# Mutating an antibody Fv against a DUF1659 protein

The target was a DUF1659 domain-containing protein from Lactobacillales.

Target sequence: MKNFESAKLELTYLNVETDKETRITLNGLIENPDTDKVNALALALSDLIEDAFTGAEAVERYTVA

Starting Fv, numbered sequentially along its heavy (H:) and light (L:) chains: VH: QVQLQQPGSELVRPGASVKLSCKASGYNFPRSAMHWVKQRPGQGLEWIGNIFPGAEIINYNEKFKRKATLTVDTSSNTAYMELSSLTSEDSAVYFCTVLHKGYWGQGTSVTVSS VL: DVVMTQTPLSLPVSLGDQASISCRSSQSYDPDDKTVFIHWYLQKPGQSPKLLIYKVSNRASGVPDRFSGSGSGTDFTLKISRVEAEDLGVYFCSQGSLFSATFGGGTKLEIK

Folding the sequences together gives this model.
Amino acid sequence: MKNFESAKLELTYLNVETDKETRITLNGLIENPDTDKVNALALALSDLIEDAFTGAEAVERYTVA
Amino acid sequence: QVQLQQPGSELVRPGASVKLSCKASGYNFPRSAMHWVKQRPGQGLEWIGNIFPGAEIINYNEKFKRKATLTVDTSSNTAYMELSSLTSEDSAVYFCTVLHKGYWGQGTSVTVSS
Amino acid sequence: DVVMTQTPLSLPVSLGDQASISCRSSQSYDPDDKTVFIHWYLQKPGQSPKLLIYKVSNRASGVPDRFSGSGSGTDFTLKISRVEAEDLGVYFCSQGSLFSATFGGGTKLEIK
Repeated sequence: MKNFESAKLELTYLNVETDKETRITLNGLIENPDTDKVNALALALSDLIEDAFTGAEAVERYTVA
Repeated sequence: QVQLQQPGSELVRPGASVKLSCKASGYNFPRSAMHWVKQRPGQGLEWIGNIFPGAEIINYNEKFKRKATLTVDTSSNTAYMELSSLTSEDSAVYFCTVLHKGYWGQGTSVTVSS
Repeated sequence: DVVMTQTPLSLPVSLGDQASISCRSSQSYDPDDKTVFIHWYLQKPGQSPKLLIYKVSNRASGVPDRFSGSGSGTDFTLKISRVEAEDLGVYFCSQGSLFSATFGGGTKLEIK
């Protein structure tokens, strides 16, 4: 049995003119975050930083005993 | 053409609550955070908080965390801020703004009178 | 919490003068950190603030080229090369992140 402890979201962005990658880390997520809300946030941040959104990873931490 | 429409004024009694509206048009409402800013007469600007409508993420300035409640209605492109337990310190102009794009409402003047 | 300290509080000028307004942040600005923003706003009497300069040095749409922004680290400057009557009002700097913002105390640009 595993018990959810924490999650973070790692969003990646690419500047298509320079090929420079930017990564934004958001901590304190709930378990199994809603994909549609993650995409909405990622697109909002893409507009703000003016880089293309290229991917999202959720990293979830559990205890197993 | 971007517009953030706010009512011009609200007169309220001490201890009551008021819910301020900000109706947005001319941009993609779910994709931009809506910010709220307080300005007392003759004073500077205070950031209250923001809400990401599509993501339903809300952030507050700690000073306002027990004063303000931010919500949105994405079907009507309207953001709301409810101010509770009003005192004379809450008499101010309150702006809604898409802060980082420079879109500002005209502000709602809230007067708390005893 | 980030604190933005803005100087001067009042800046009397003659029309045609050069003007310079300073803003100091309590946290150092990392130019590689795209999640932190330094902006400048102008508020004329009875009006909402208007965005002048975003991301330290970029003029917003419709802002004349006599306005320029610069800075690094903790120190940021707004310059007006030749003040015109339409430039009078209160200038605010801001530092924000994706999830927060703070304003400087304001600088009133006014006629001597």

Nothing was measured experimentally; all structures and binding effects were computed predictions.

## H:G54P, H:E56S, H:H100L

In CDR-H2, H:G54 grazed target K37 and A40, and H:E56 formed a salt bridge with K37. In CDR-H3, H:H100 packed against target L48. Carrying these mutations, the binder was predicted to bind far worse than the starting incumbent. No reliable pose emerged, although proline may have strained the loop.

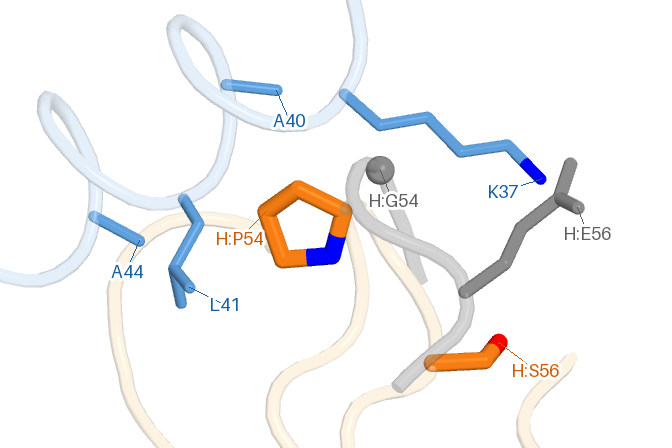
H:G54P and H:E56S beside K37, A40, L41 and A44, with old side chains gray, new ones orange and target residues (unprefixed throughout) blue. Dashes in these pictures mark polar contacts in a single prediction; the discussion ignores those that don't recur across predictions.

## H:I57Y, L:T35L, L:F99W

H:I57 touched helical L41, while L:T35 and L:F99 touched the target's strand residues I24 and L26, respectively. The mutations yielded a binder predicted to grip more firmly, which became the incumbent. H:Y57 added L26, L:L35 kept I24, and L:W99 spanned I24, L26 and L45. Larger rings plausibly covered more of this hydrophobic surface.

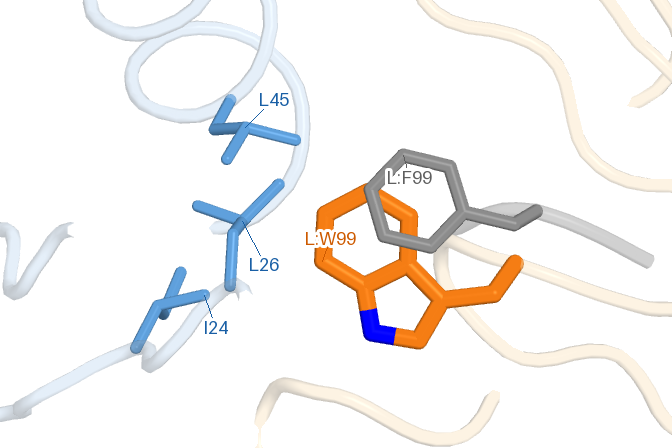
L:F99W beside I24, L26 and L45.

## H:F52W, H:Y57L

H:F52 lay against L41, A44 and L45, and H:Y57 against L26 and L41. The predicted consequence was a loss of binding. H:W52 kept the same partners, but H:L57 only brushed L41, and L:L98 and L:W99 left I24. Leucine may have been too short, or tryptophan may have shifted the fit.

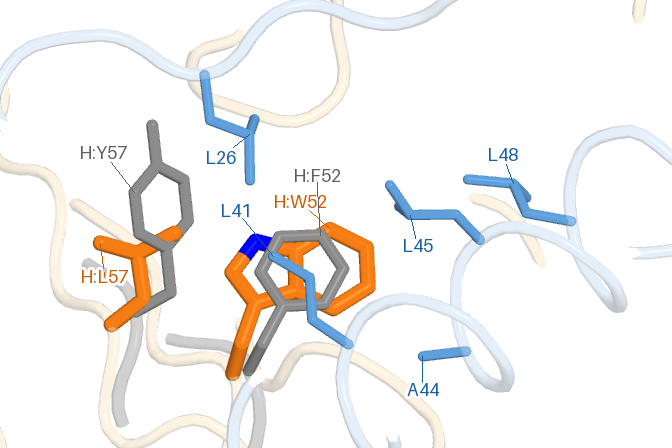
H:F52W and H:Y57L beside L26, L41, A44, L45 and L48.

## H:R31F, H:H100N, L:K34G, L:S97D

H:R31, in CDR-H1, touched L43 and paired with D47, while H:H100 rested on L48. L:K34 contacted I49 and paired with D51; L:S97 had no stable partner. Once these mutations were made, the modelled interaction was strengthened, and the variant became the incumbent.

H:F31 packed against A40 and L43, and H:N100 retained L48. L:G34 gave up the D51 bridge, L:D97 made no lasting contact, and L:L35 moved from I24 to I49. H:K101 now paired with D47, so the binder may have gained nonpolar coverage of the helix while still satisfying that charge.

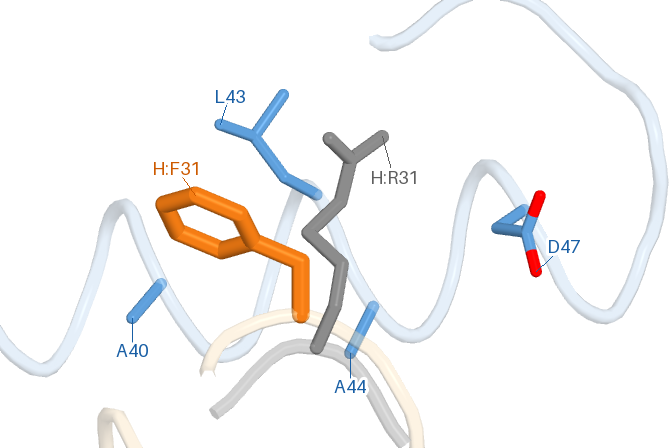
H:R31F beside A40, L43, A44 and D47.

## H:P30T, H:F31R, L:Y29F, L:W99L

H:F31 covered A40 and L43, and L:W99 covered L26 and L45; H:P30 and L:Y29 had no persistent partners. Following the mutations, the complex showed impaired predicted binding. H:R31 kept only L43, L:L99 kept only L26, and the H:E56–K37 bridge disappeared. Reduced aromatic packing was a likely contributor.

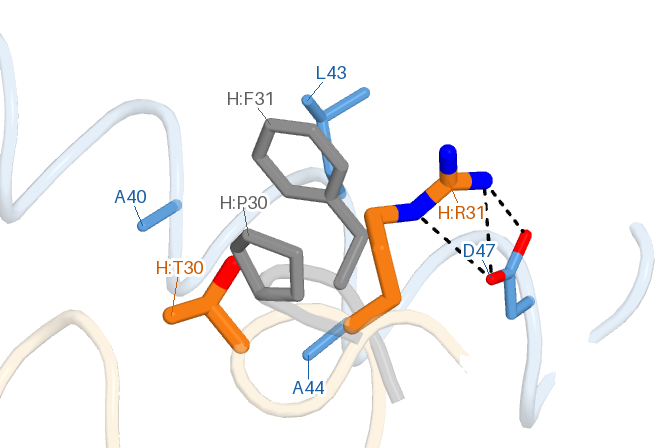
H:F31R and H:P30T beside A40, L43, A44 and D47.

## H:F31I, H:F52L, H:G54I, L:D32E

H:F31 and H:F52 packed along the helix, H:G54 skimmed K37 and A40, and L:D32 made a backbone hydrogen bond to K20. With these mutations, the binder was expected to bind far worse than the incumbent. It had no dependable pose; losing the rings or crowding the glycine site could have been responsible.

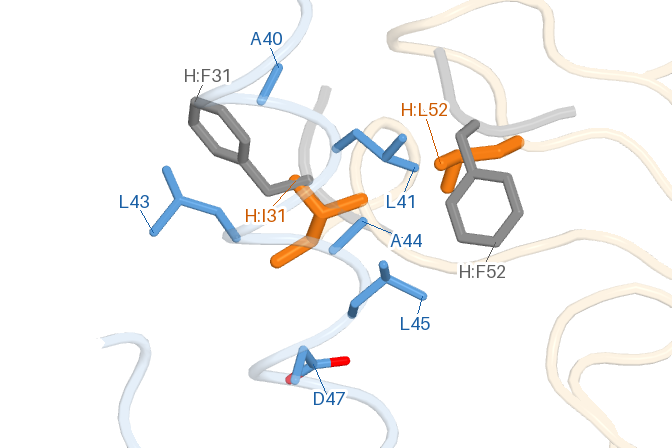
H:F31I and H:F52L beside A40, L41, L43, A44, L45 and D47.

## L:D32E, L:D33S, L:F37V, L:L98I

In CDR-L1, L:D32 bonded to K20, L:D33 grazed it, and L:F37 packed against L48 and I49. In CDR-L3, L:L98 touched I24 and L45. The resulting binder was predicted to grip far less firmly.

L:E32 gained a salt bridge with K20 and L:I98 added L48, but L:V37 had no stable contact. L:L35 left I49, and the H:E56–K37 bridge was lost. Valine may have been too small to fill the space at the helix end.

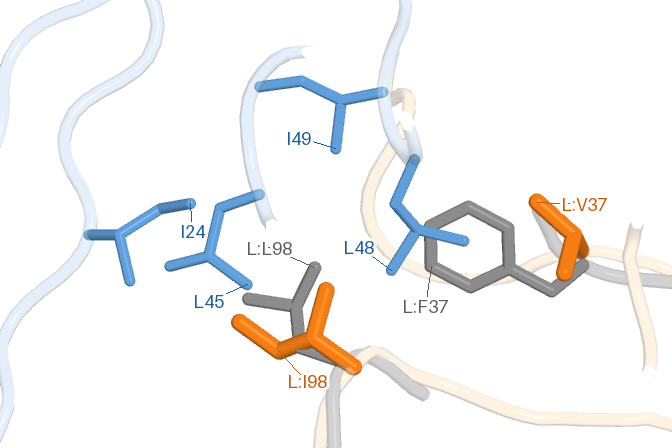
L:L98I and L:F37V beside I24, L45, L48 and I49.

## H:F31L, H:S32K, H:F52L, L:G34Y

Both phenylalanines lay on the helix, H:S32 skimmed A44 and D47, and L:G34 brushed I49. The computed effect on complex formation was a large loss. No credible pose was found. As before, both rings had been removed, though the added bulk at the other sites might also have interfered.

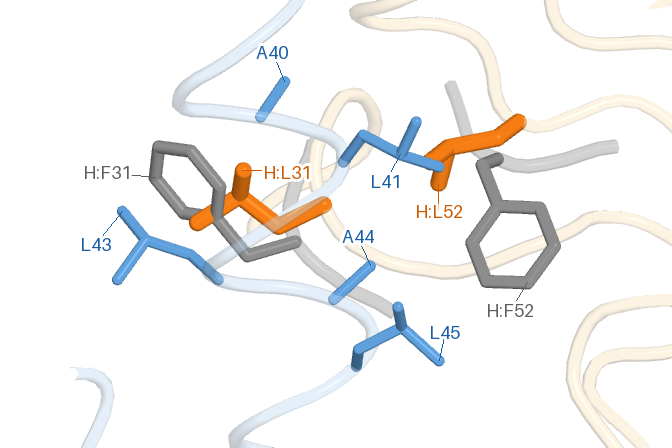
H:F31L and H:F52L beside A40, L41, L43, A44 and L45.

## H:G54E, H:K101R, L:D32G, L:G34Q

H:G54 lay near K37 and A40, and L:G34 near I49. H:K101 paired with D47, and L:D32 bonded to K20. These mutations severely undermined the predicted interaction. Yet H:E54 packed against A40, H:R101 and L:G32 kept their bonds, and L:Q34 hydrogen-bonded to T22. Although H:A55 left K37, the contacts did not explain so large a drop; altered loop flexibility was one possibility.

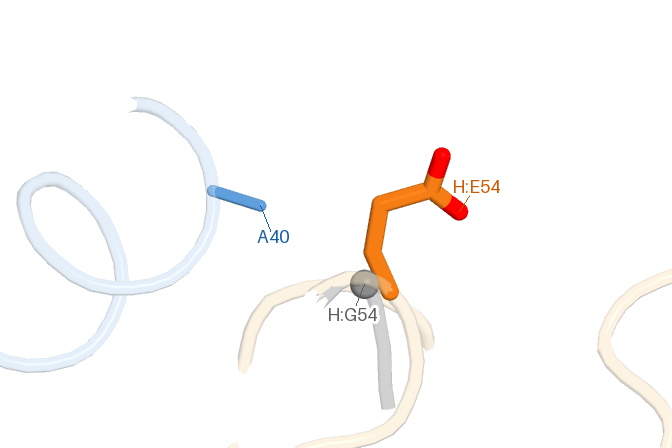
H:G54E beside A40.

## H:F31I, H:E56Y, H:N100V, L:K55M

H:F31 touched A40 and L43, H:E56 paired with K37, and H:N100 touched L48. L:K55, in CDR-L2, bonded to the I49 backbone and paired with E50. Afterwards, the complex showed greatly impaired predicted binding. No pose could be trusted, but the replacements lacked the charges needed for either salt bridge, which may have contributed.

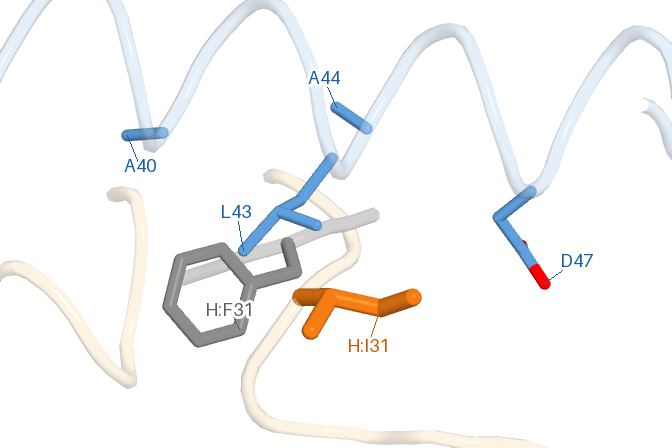
H:F31I beside A40, L43, A44 and D47.

## H:P53T, L:I38L

Neither H:P53, in CDR-H2, nor L:I38, in CDR-L1, consistently touched the target. Carrying both mutations, the binder was predicted to bind better and became the incumbent. The new residues made no stable contact either, and H:A55 left K37, so the contacts offered no explanation. Their neighbours H:F52 and L:F37 may have been better positioned.

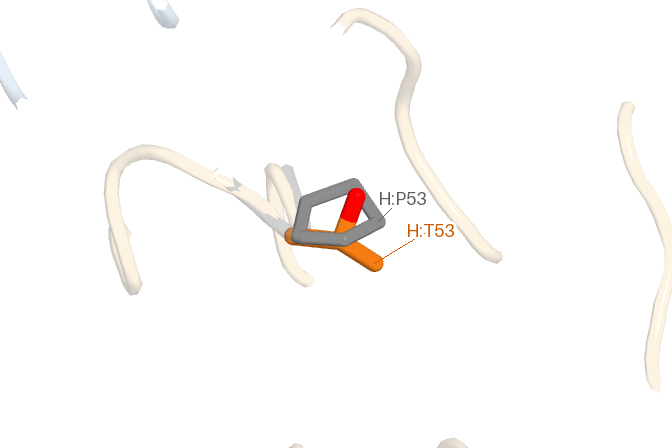
H:P53T, with no target residue close enough to draw.

## H:E56D, L:L35F

H:E56 paired with K37, and L:L35 packed against I49. The mutations yielded a binder expected to grip about as firmly, and the incumbent stayed. The shorter H:D56 lost the salt bridge, while L:F35 added T22. Either the effects offset each other or neither mattered much.

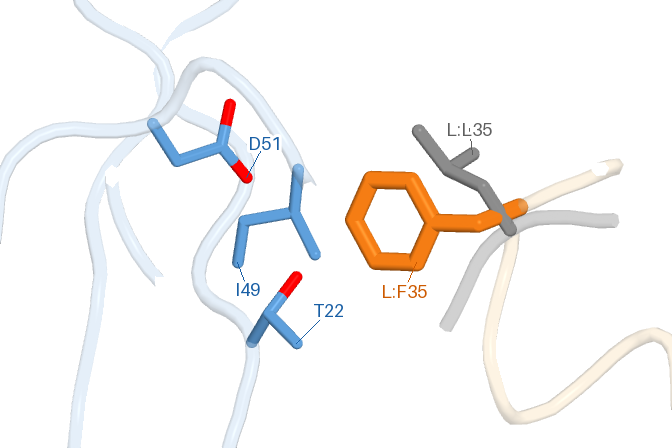
L:L35F beside T22, I49 and D51.

## L:Y54F, L:L98Y

Framework residue L:Y54 grazed E50, and L:L98 touched I24 and L45. The mutations made little predicted difference and were not kept. L:F54 still grazed E50, and L:Y98 added I49. The site apparently had room for a ring without needing one.

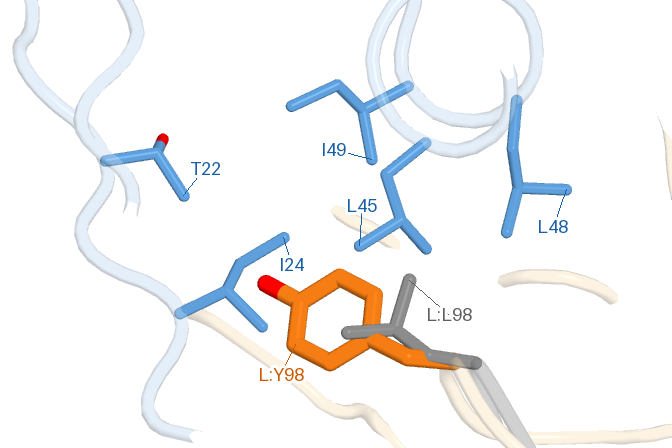
L:L98Y beside T22, I24, L45, L48 and I49.

## H:P30D, H:G54H, H:Y57V, L:K55I

H:P30 and H:G54 sat lightly against A40, the latter also against K37. H:Y57 packed against L26, and L:K55 engaged I49 and E50. With these mutations made, the modelled interaction was badly weakened. No convincing pose remained; replacing the glycine, shortening the tyrosine and removing the lysine's charge were all possible causes.

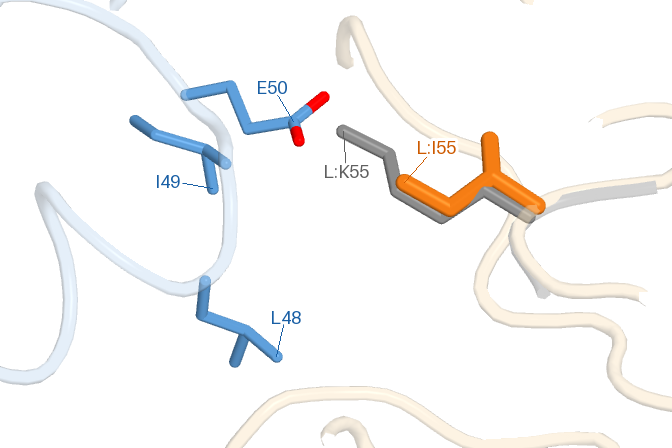
L:K55I beside L48, I49 and E50, with the variant laid onto the incumbent's pose.

## H:P30T, L:V36S, L:G96D

H:P30 brushed A40, while L:V36 and L:G96 had no regular partners. Following the mutations, the complex showed essentially unchanged predicted binding, and the incumbent stayed. The new residues remained peripheral. Elsewhere, H:F52 gained L48 as L:F37 lost it, L:L35 moved from I49 to I24, and L:K55 lost its I49 bond, suggesting tolerance for some repacking.

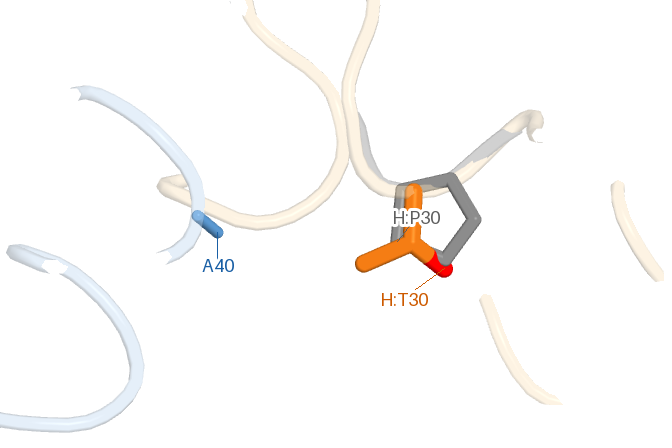
H:P30T beside A40.

## The final design

The best design combined H:R31F, H:P53T, H:I57Y, H:H100N, L:K34G, L:T35L, L:I38L, L:S97D and L:F99W. It was predicted to bind far better than the start, with moderate confidence in the modelled interface.

Final sequence: VH: QVQLQQPGSELVRPGASVKLSCKASGYNFPFSAMHWVKQRPGQGLEWIGNIFTGAEYINYNEKFKRKATLTVDTSSNTAYMELSSLTSEDSAVYFCTVLNKGYWGQGTSVTVSS VL: DVVMTQTPLSLPVSLGDQASISCRSSQSYDPDDGLVFLHWYLQKPGQSPKLLIYKVSNRASGVPDRFSGSGSGTDFTLKISRVEAEDLGVYFCSQGDLWSATFGGGTKLEIK

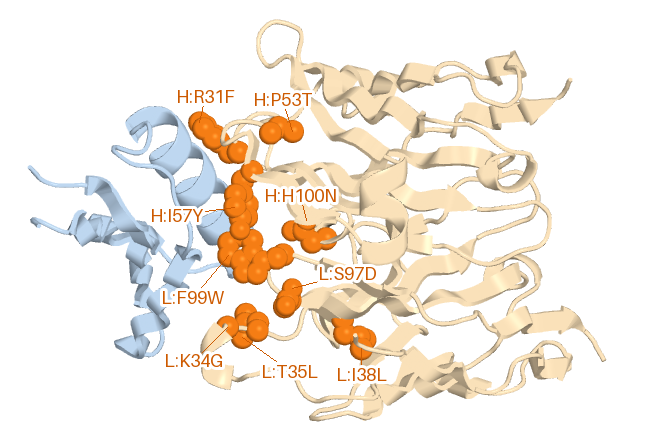
The final complex, with the target pale blue, the binder pale orange and side chains differing from the start as orange spheres.

## What this target wants

The predictions favored broad hydrophobic coverage of the target's helix and strand residues. Aromatic side chains carried much of it: H:F31 on A40 and L43; H:F52 on L41, A44 and L45; H:Y57 on L26; L:F37 on L48; and L:W99 on I24, L26 and L45. L:L35 and L:L98 completed the patch, and both sites tolerated rings.

Complementary charges bordered this surface: H:K101 with D47, L:K55 with E50, and H:E56 with K37, though the last bridge could be lost without a clear predicted penalty.

The predictions argued against swapping the aromatics for aliphatic residues, replacing H:G54 or L:D32, enlarging L:G34, or putting hydrophobic residues at H:N100 or L:K55. Every variant combined several mutations, so these preferences remained inferences rather than isolated effects.